# Tuning a minibinder against ferrous iron transport protein A

A proline sits in a surface loop of bacterial ferrous iron transport protein A, offering its rigid, nonpolar ring to a partner. That loop, the neighboring strands and nearby helical residues form the site for a 78-residue minibinder.

Target sequence: MSLRTRTATQDVSLDQLATGEQARVRDVQGGRTLRTRLATFGFVPGAEVHVWHNMGVGPIIVQVHGTRVALGRGEAARIFVEVINGRRSHEDGEPERAA

Starting binder: PSPLARLFYRKLLELIKGGKEERRKKLEEVKELFEKRLGSSEKVEEVFRIILEFIDNSDDFNAGDARVFFELLMEAAQ

This is the structural model for those sequences.
């Protein structure tokens, strides 16, 4: 269990979420270039994200707007989110959209 | 893991060395070999797109990156 937190209503950075957690983007910090790149992937305030893969090392795979993207850990640490639920994985609840 | 899976893991580790252009070329070769040996699918294509996009947007590529992408490829191929 390399990830620390998956509860509370506080904002945490995206890299701290575990595989299967869902969250809503609250803020994205960084310079203009980084914010623009992340916005192009859909990381804007209000967006819902689903963590598909986070091993604690290496990129974090997240789904946003129905598309999966890989974020470096530095980028993910700049995306502040509110956790919606812990471990509501892709298993049920909502079907995964086909690409 | 199978001998073929170990081969692909080693191929991804080779991306650690070199710059972005070398990584892109090597990834293309890995993709061609992967499709030849294990077939193509929408899931596999998506993973290779994700890897390529990561290479284009990152300054480096390390062993943790290779491990994560290896796991994604193996999952997509099942």
């Amino acid at each position: 269990m390399s990830l620390r937190t998956r509860t509370a209503t506080q904002d945490v950075s995206l890299d701290q979420l575990a595989t299967g957690e869902q969250a809503r983007v609250r803020d994205v910090q960084g310079g203009r270039t980084l914010r623009t790149r992340l916005a192009t992937f859909g990381f804007v305030p209000g967006a819902e994200v689903h963590v598909w893969h986070n091993m604690g090392v290496g990129p974090i795979i997240v789904q946003v707007h129905g598309t999966r993207v890989a974020l470096g850990r530095g980028e993910a640490a700049r995306i502040f989110v509110e956790v919606i639920n812990g471990r509501r994985s892709h298993e049920d609840g909502e079907p995964e959209r086909a690409a | 893991p199978s001998p073929l899976a170990r081969l692909f893991y080693r191929k991804l580790l080779e991306l650690i060395k070199g710059g972005k252009e070398e990584r892109r070329k090597k990834l293309e070769e890995v993709k061609e070999l992967f499709e030849k040996r294990l077939g193509s699918s929408e899931k596999v294509e998506e993973v290779f797109r994700i890897i390529l996009e990561f290479i284009d947007n990152s300054d480096d590529f390390n062993a943790g990156d290779a491990r994560v992408f290896f796991e994604l490829l193996m999952e997509a191929a099942q």

The binder's third and fourth helices meet at the proline, target P59. Every structure here is predicted, and each effect on binding is computed from the modelled interface rather than measured. Each mutant is built on the current lead, initially the starting binder, and compared with it.

## E46D and E53I

In helix 3, binder E46 forms a salt bridge with target R68, while binder E53 grazes target F41 and V69. Together, E46D and E53I are computed to be strongly unfavorable. D46 keeps the bridge and I53 rests on F41, but elsewhere binder N57 loses target R37, and binder V68 trades target M55 for H53. Neither mutation can be blamed alone.

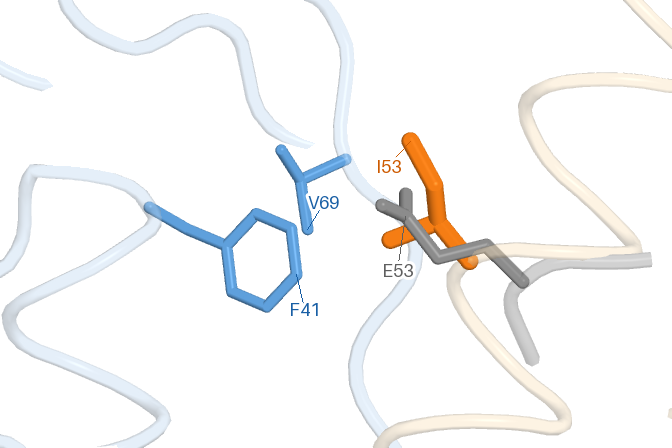
E53I beside target F41 and V69, with the old side chain gray, the new one orange and target residues blue. In every panel, a dashed line is a polar contact in that particular model; only those that persist from model to model count as bonds in the text.

## R49E

R49E reverses the charge of a helix 3 residue that hydrogen-bonds to the backbone of target R68. The mutation is computed to be unfavorable. Glutamate finds no lasting contact, probably because it cannot donate a hydrogen bond as arginine does.

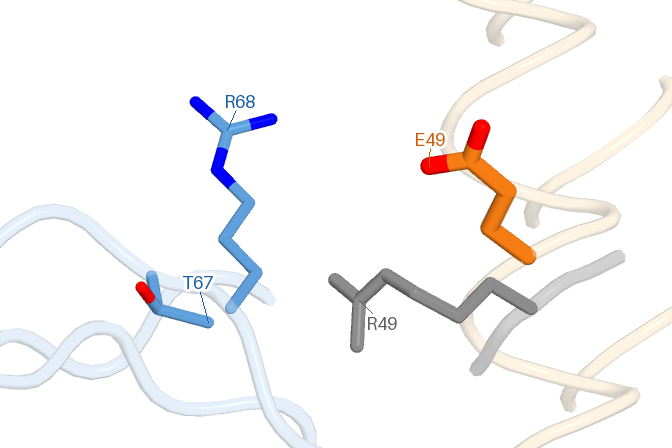
R49E near target T67 and R68.

## D65N

Binder D65, in helix 4, lies against target P59. Removing its charge with D65N is computed to be highly unfavorable, and the binder can no longer be placed reliably. Since the two side chains are similar in size, the charge may matter, though contact with a proline does not explain why.

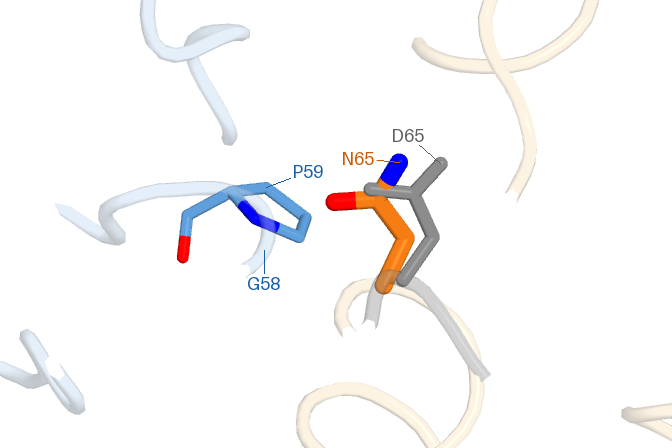
D65N laid onto the lead's pose, by target G58 and P59.

## E46Y

E46Y puts an aromatic ring in place of the binder acid that pairs with target R68. The computed effect is very unfavorable, with no dependable binding arrangement. Loss of the charge pair is a plausible cause.

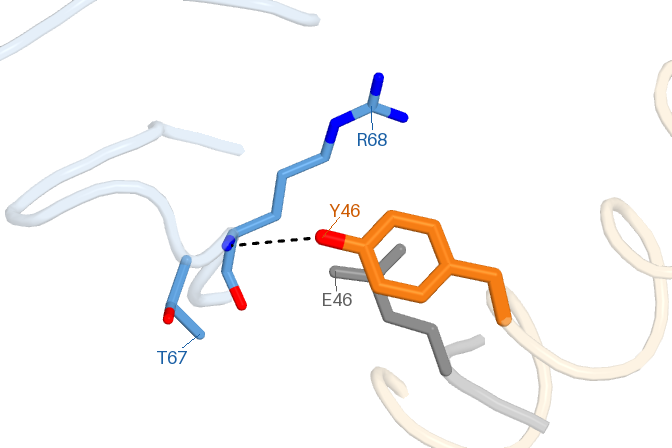
E46Y next to target T67 and R68.

## R67L and E71Y

On helix 4, binder R67 brushes target M55 and binder E71 rests against it. Making both less polar with R67L and E71Y is computed to be strongly unfavorable. The binder's placement becomes uncertain, leaving no trustworthy contacts to explain the drop.

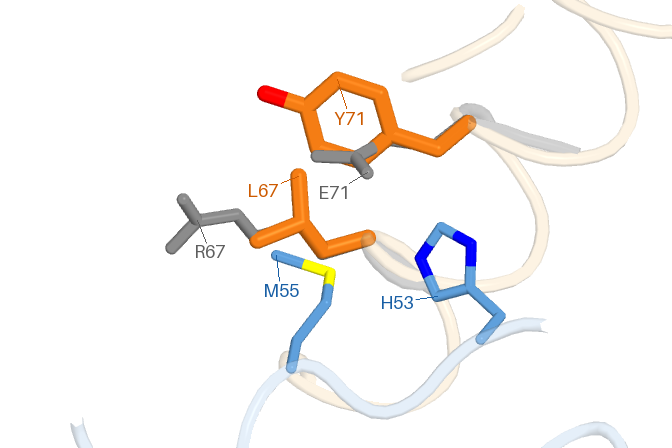
R67L and E71Y overlaid on the lead's pose, near target H53 and M55.

## N57Y and V68W

Binder N57 meets target R37 from helix 3, and binder V68 nestles among target M55, G58, P59 and I61 from helix 4. Enlarging both with N57Y and V68W is computed to be sharply unfavorable. No convincing complex emerges. Tryptophan may be too bulky for the valine's niche, although the tyrosine could also contribute.

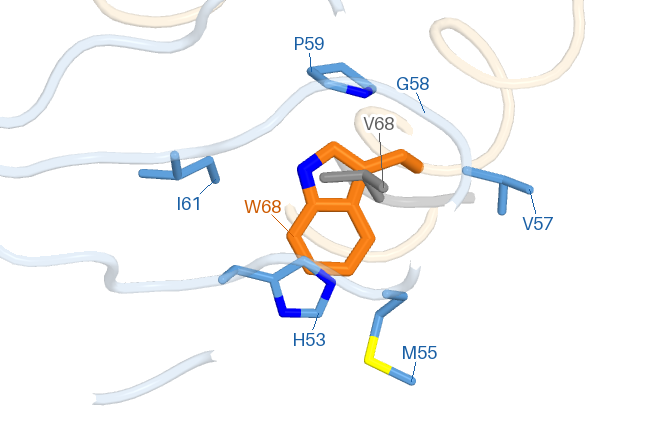
V68W among target M55, G58, P59 and I61.

## E46K

With E46K, the binder's salt-bridge partner for target R68 turns positive. This is computed to be very unfavorable, and the docking is left unresolved. Lysine would be expected to repel the arginine that glutamate attracts.

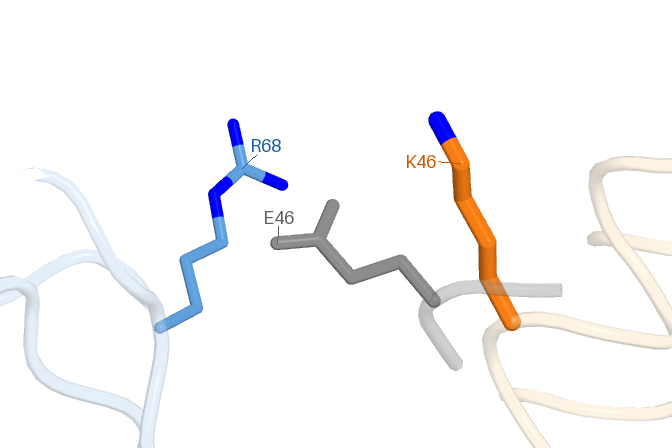
E46K facing target R68.

## D65R and E71Q

D65R and E71Q replace the helix 4 acids that touch target P59 and M55, respectively. The pair is computed to be strongly unfavorable, with no reliable fit. That agrees with a need for aspartate at binder position 65, but E71Q may share responsibility.

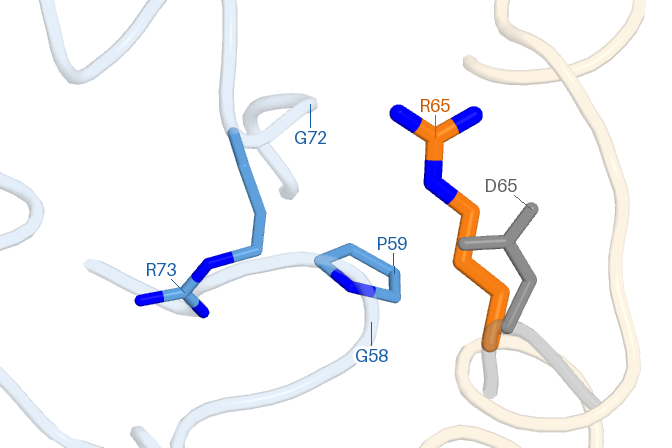
D65R placed on the lead's pose, near target G58, P59, G72 and R73.

## D65E and F69E

Binder D65 and F69 both contact target P59, and F69 also covers target A70. D65E lengthens one side chain while F69E makes the other acidic. Their computed effect is highly unfavorable, and the binder's position is again in doubt. Burying a charge on this nonpolar patch is likely costly, though the two mutations cannot be separated.

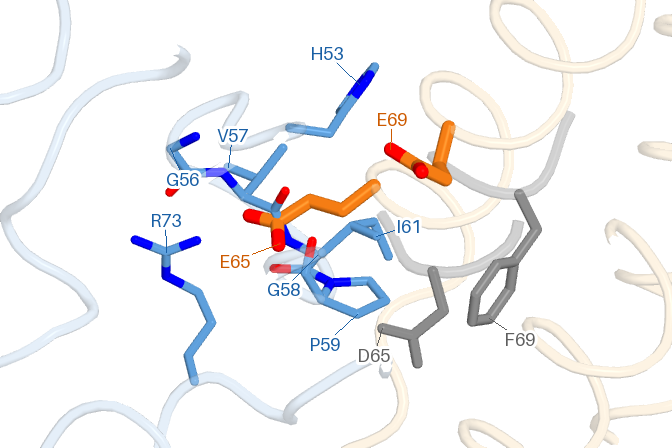
D65E and F69E superimposed on the lead's pose, around target G58, P59 and I61.

## S58H

Binder S58 lies in the loop between helices 3 and 4, without a consistent target contact. S58H is computed to be favorable, and this mutant becomes the current lead. The histidine leans on target E75 and hydrogen-bonds to it, apparently spanning a gap too wide for serine.

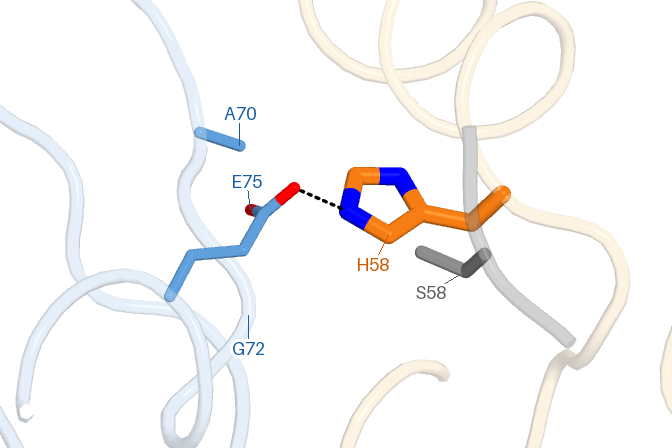
S58H with target A70, G72 and E75.

## A63K and G64Y

Early in helix 4, binder A63 has no regular partner on the target, and binder G64 skims target G58 and P59. Combining A63K with G64Y is computed to be favorable, so both join S58H in the current lead. Y64 settles against target V57, K63 stays unengaged, and binder E53 eases off target F41. The tyrosine's packing may help, as may lysine's charge, but neither is tested alone.

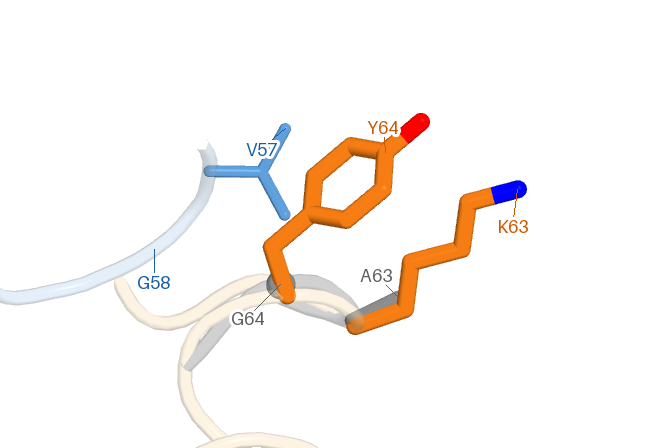
A63K and G64Y alongside target V57 and G58.

## V68L

In the current lead, binder V68 touches target M55, G58 and P59. V68L adds a single carbon. The change is computed to be strongly unfavorable. Leucine reaches target H53 and I61 and keeps M55 and P59, but loses G58. Valine's compact shape may suit this loop better, even though leucine reaches farther.

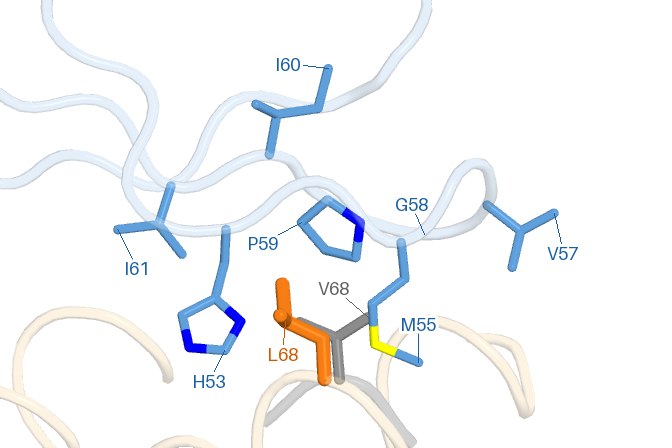
V68L amid target H53, M55, G58, P59 and I61.

## E53Q and N57T

On helix 3, binder E53 makes only glancing contact with target F41 and V69, while binder N57 now rests on target R37 and F41. E53Q with N57T is computed to be favorable, and both are carried forward. Q53 fits against F41 and V69 and hydrogen-bonds to the backbone of target A70, while T57 retains only R37. A neutral amide plausibly tolerates this nonpolar setting better than an acid, but the gain belongs to the pair.

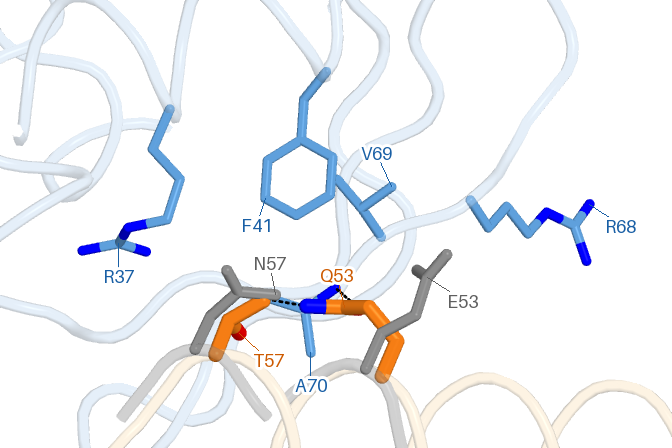
E53Q and N57T by target R37, F41, V69 and A70.

## L72I

Binder L72, in helix 4, sits against target H53 and I61. Moving its branch point with L72I is computed to be roughly neutral, and the current lead keeps leucine. Isoleucine holds the same partners, suggesting some tolerance for shape here.

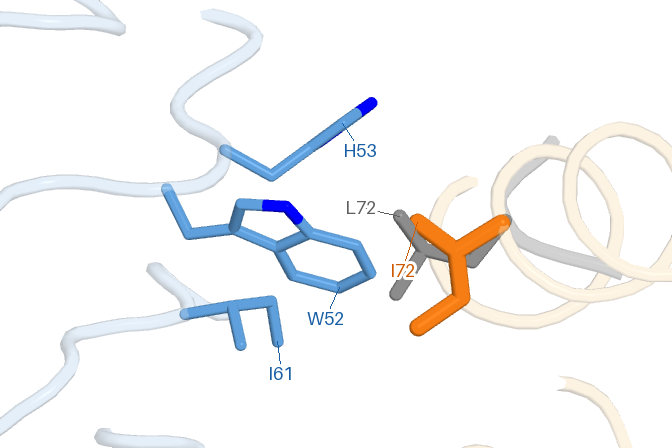
L72I beside target W52, H53 and I61.

## F54Y

F54Y adds a hydroxyl to the helix 3 ring that covers target P59 and A70. Predicted binding is essentially unchanged, so phenylalanine stays. Tyrosine covers the same patch, which suggests that the shared ring does the work.

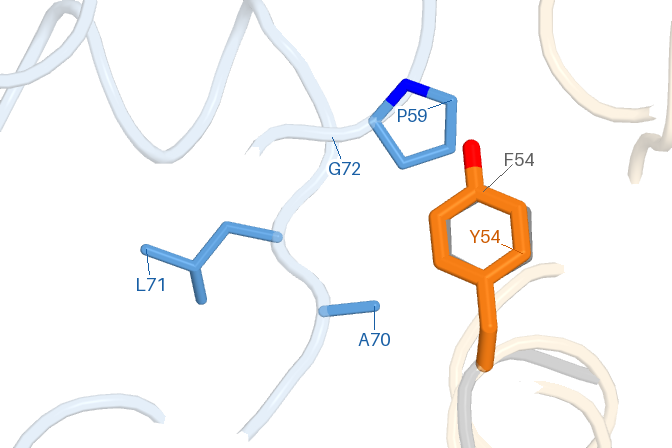
F54Y near target P59, A70, L71 and G72.

## L72F and E75D

In helix 4, binder L72 contacts target H53 and I61, and the binder's own E75 just reaches H53. Pairing L72F with E75D is computed to be very unfavorable. Neither new residue holds a contact, and the binder shifts: its I50, Q53 and H58 lose their packing with target I61, V69 and E75, respectively. The larger ring may force the move, though the shorter acid could play a part.

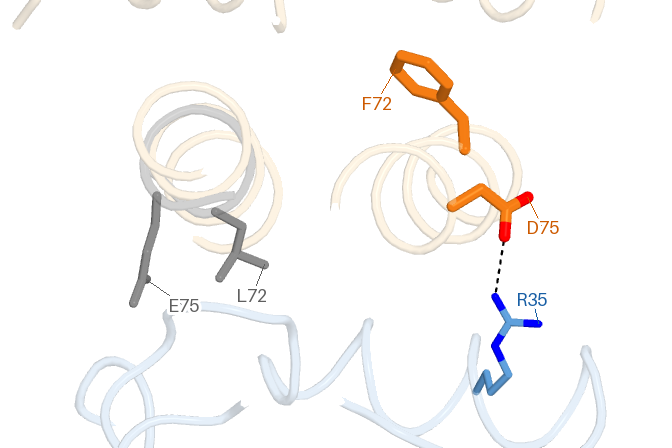
L72F and E75D with target R35, the earlier binder laid onto the new pose.

## What this target wants

The best design carries E53Q, N57T, S58H, A63K and G64Y. It is computed to be far more favorable than the start, with a confidently predicted interface.

Final binder: PSPLARLFYRKLLELIKGGKEERRKKLEEVKELFEKRLGSSEKVEEVFRIILQFIDTHDDFNKYDARVFFELLMEAAQ

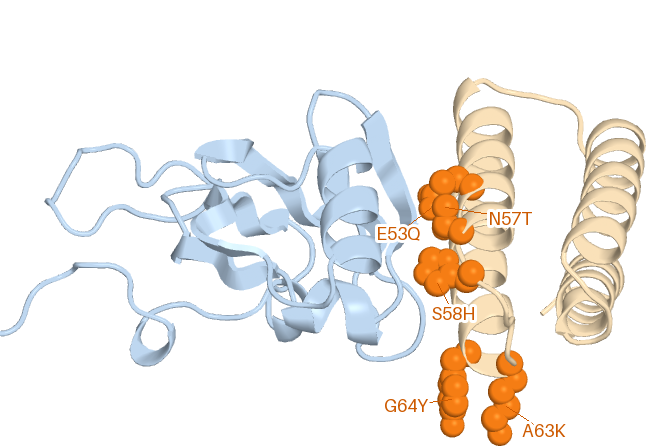
The final complex, with the target pale blue, the binder pale orange and mutated side chains as orange spheres.

The predictions favor a closely fitted nonpolar core. Binder I50, F54 and F69 cover the patch formed by target P59, I61 and A70, with tyrosine also acceptable at 54. Binder position 68 does best with compact valine against the target loop, and position 72 accepts leucine or isoleucine.

Around that core, the models prefer binder E46 paired with target R68, arginine at binder position 49 and aspartate at 65. They also reward reaching the site's edges: binder H58 to target E75, binder Y64 (introduced with K63) to target V57, and binder Q53 (introduced with T57) to the backbone of target A70.

On the binder, the predictions argue against removing the charge at 46 or 65, reversing it at 46 or 49, or enlarging 68. Mutants with an acid at 69, an aromatic ring at 72 or a replacement for E71 also fare poorly, although each carries a second mutation.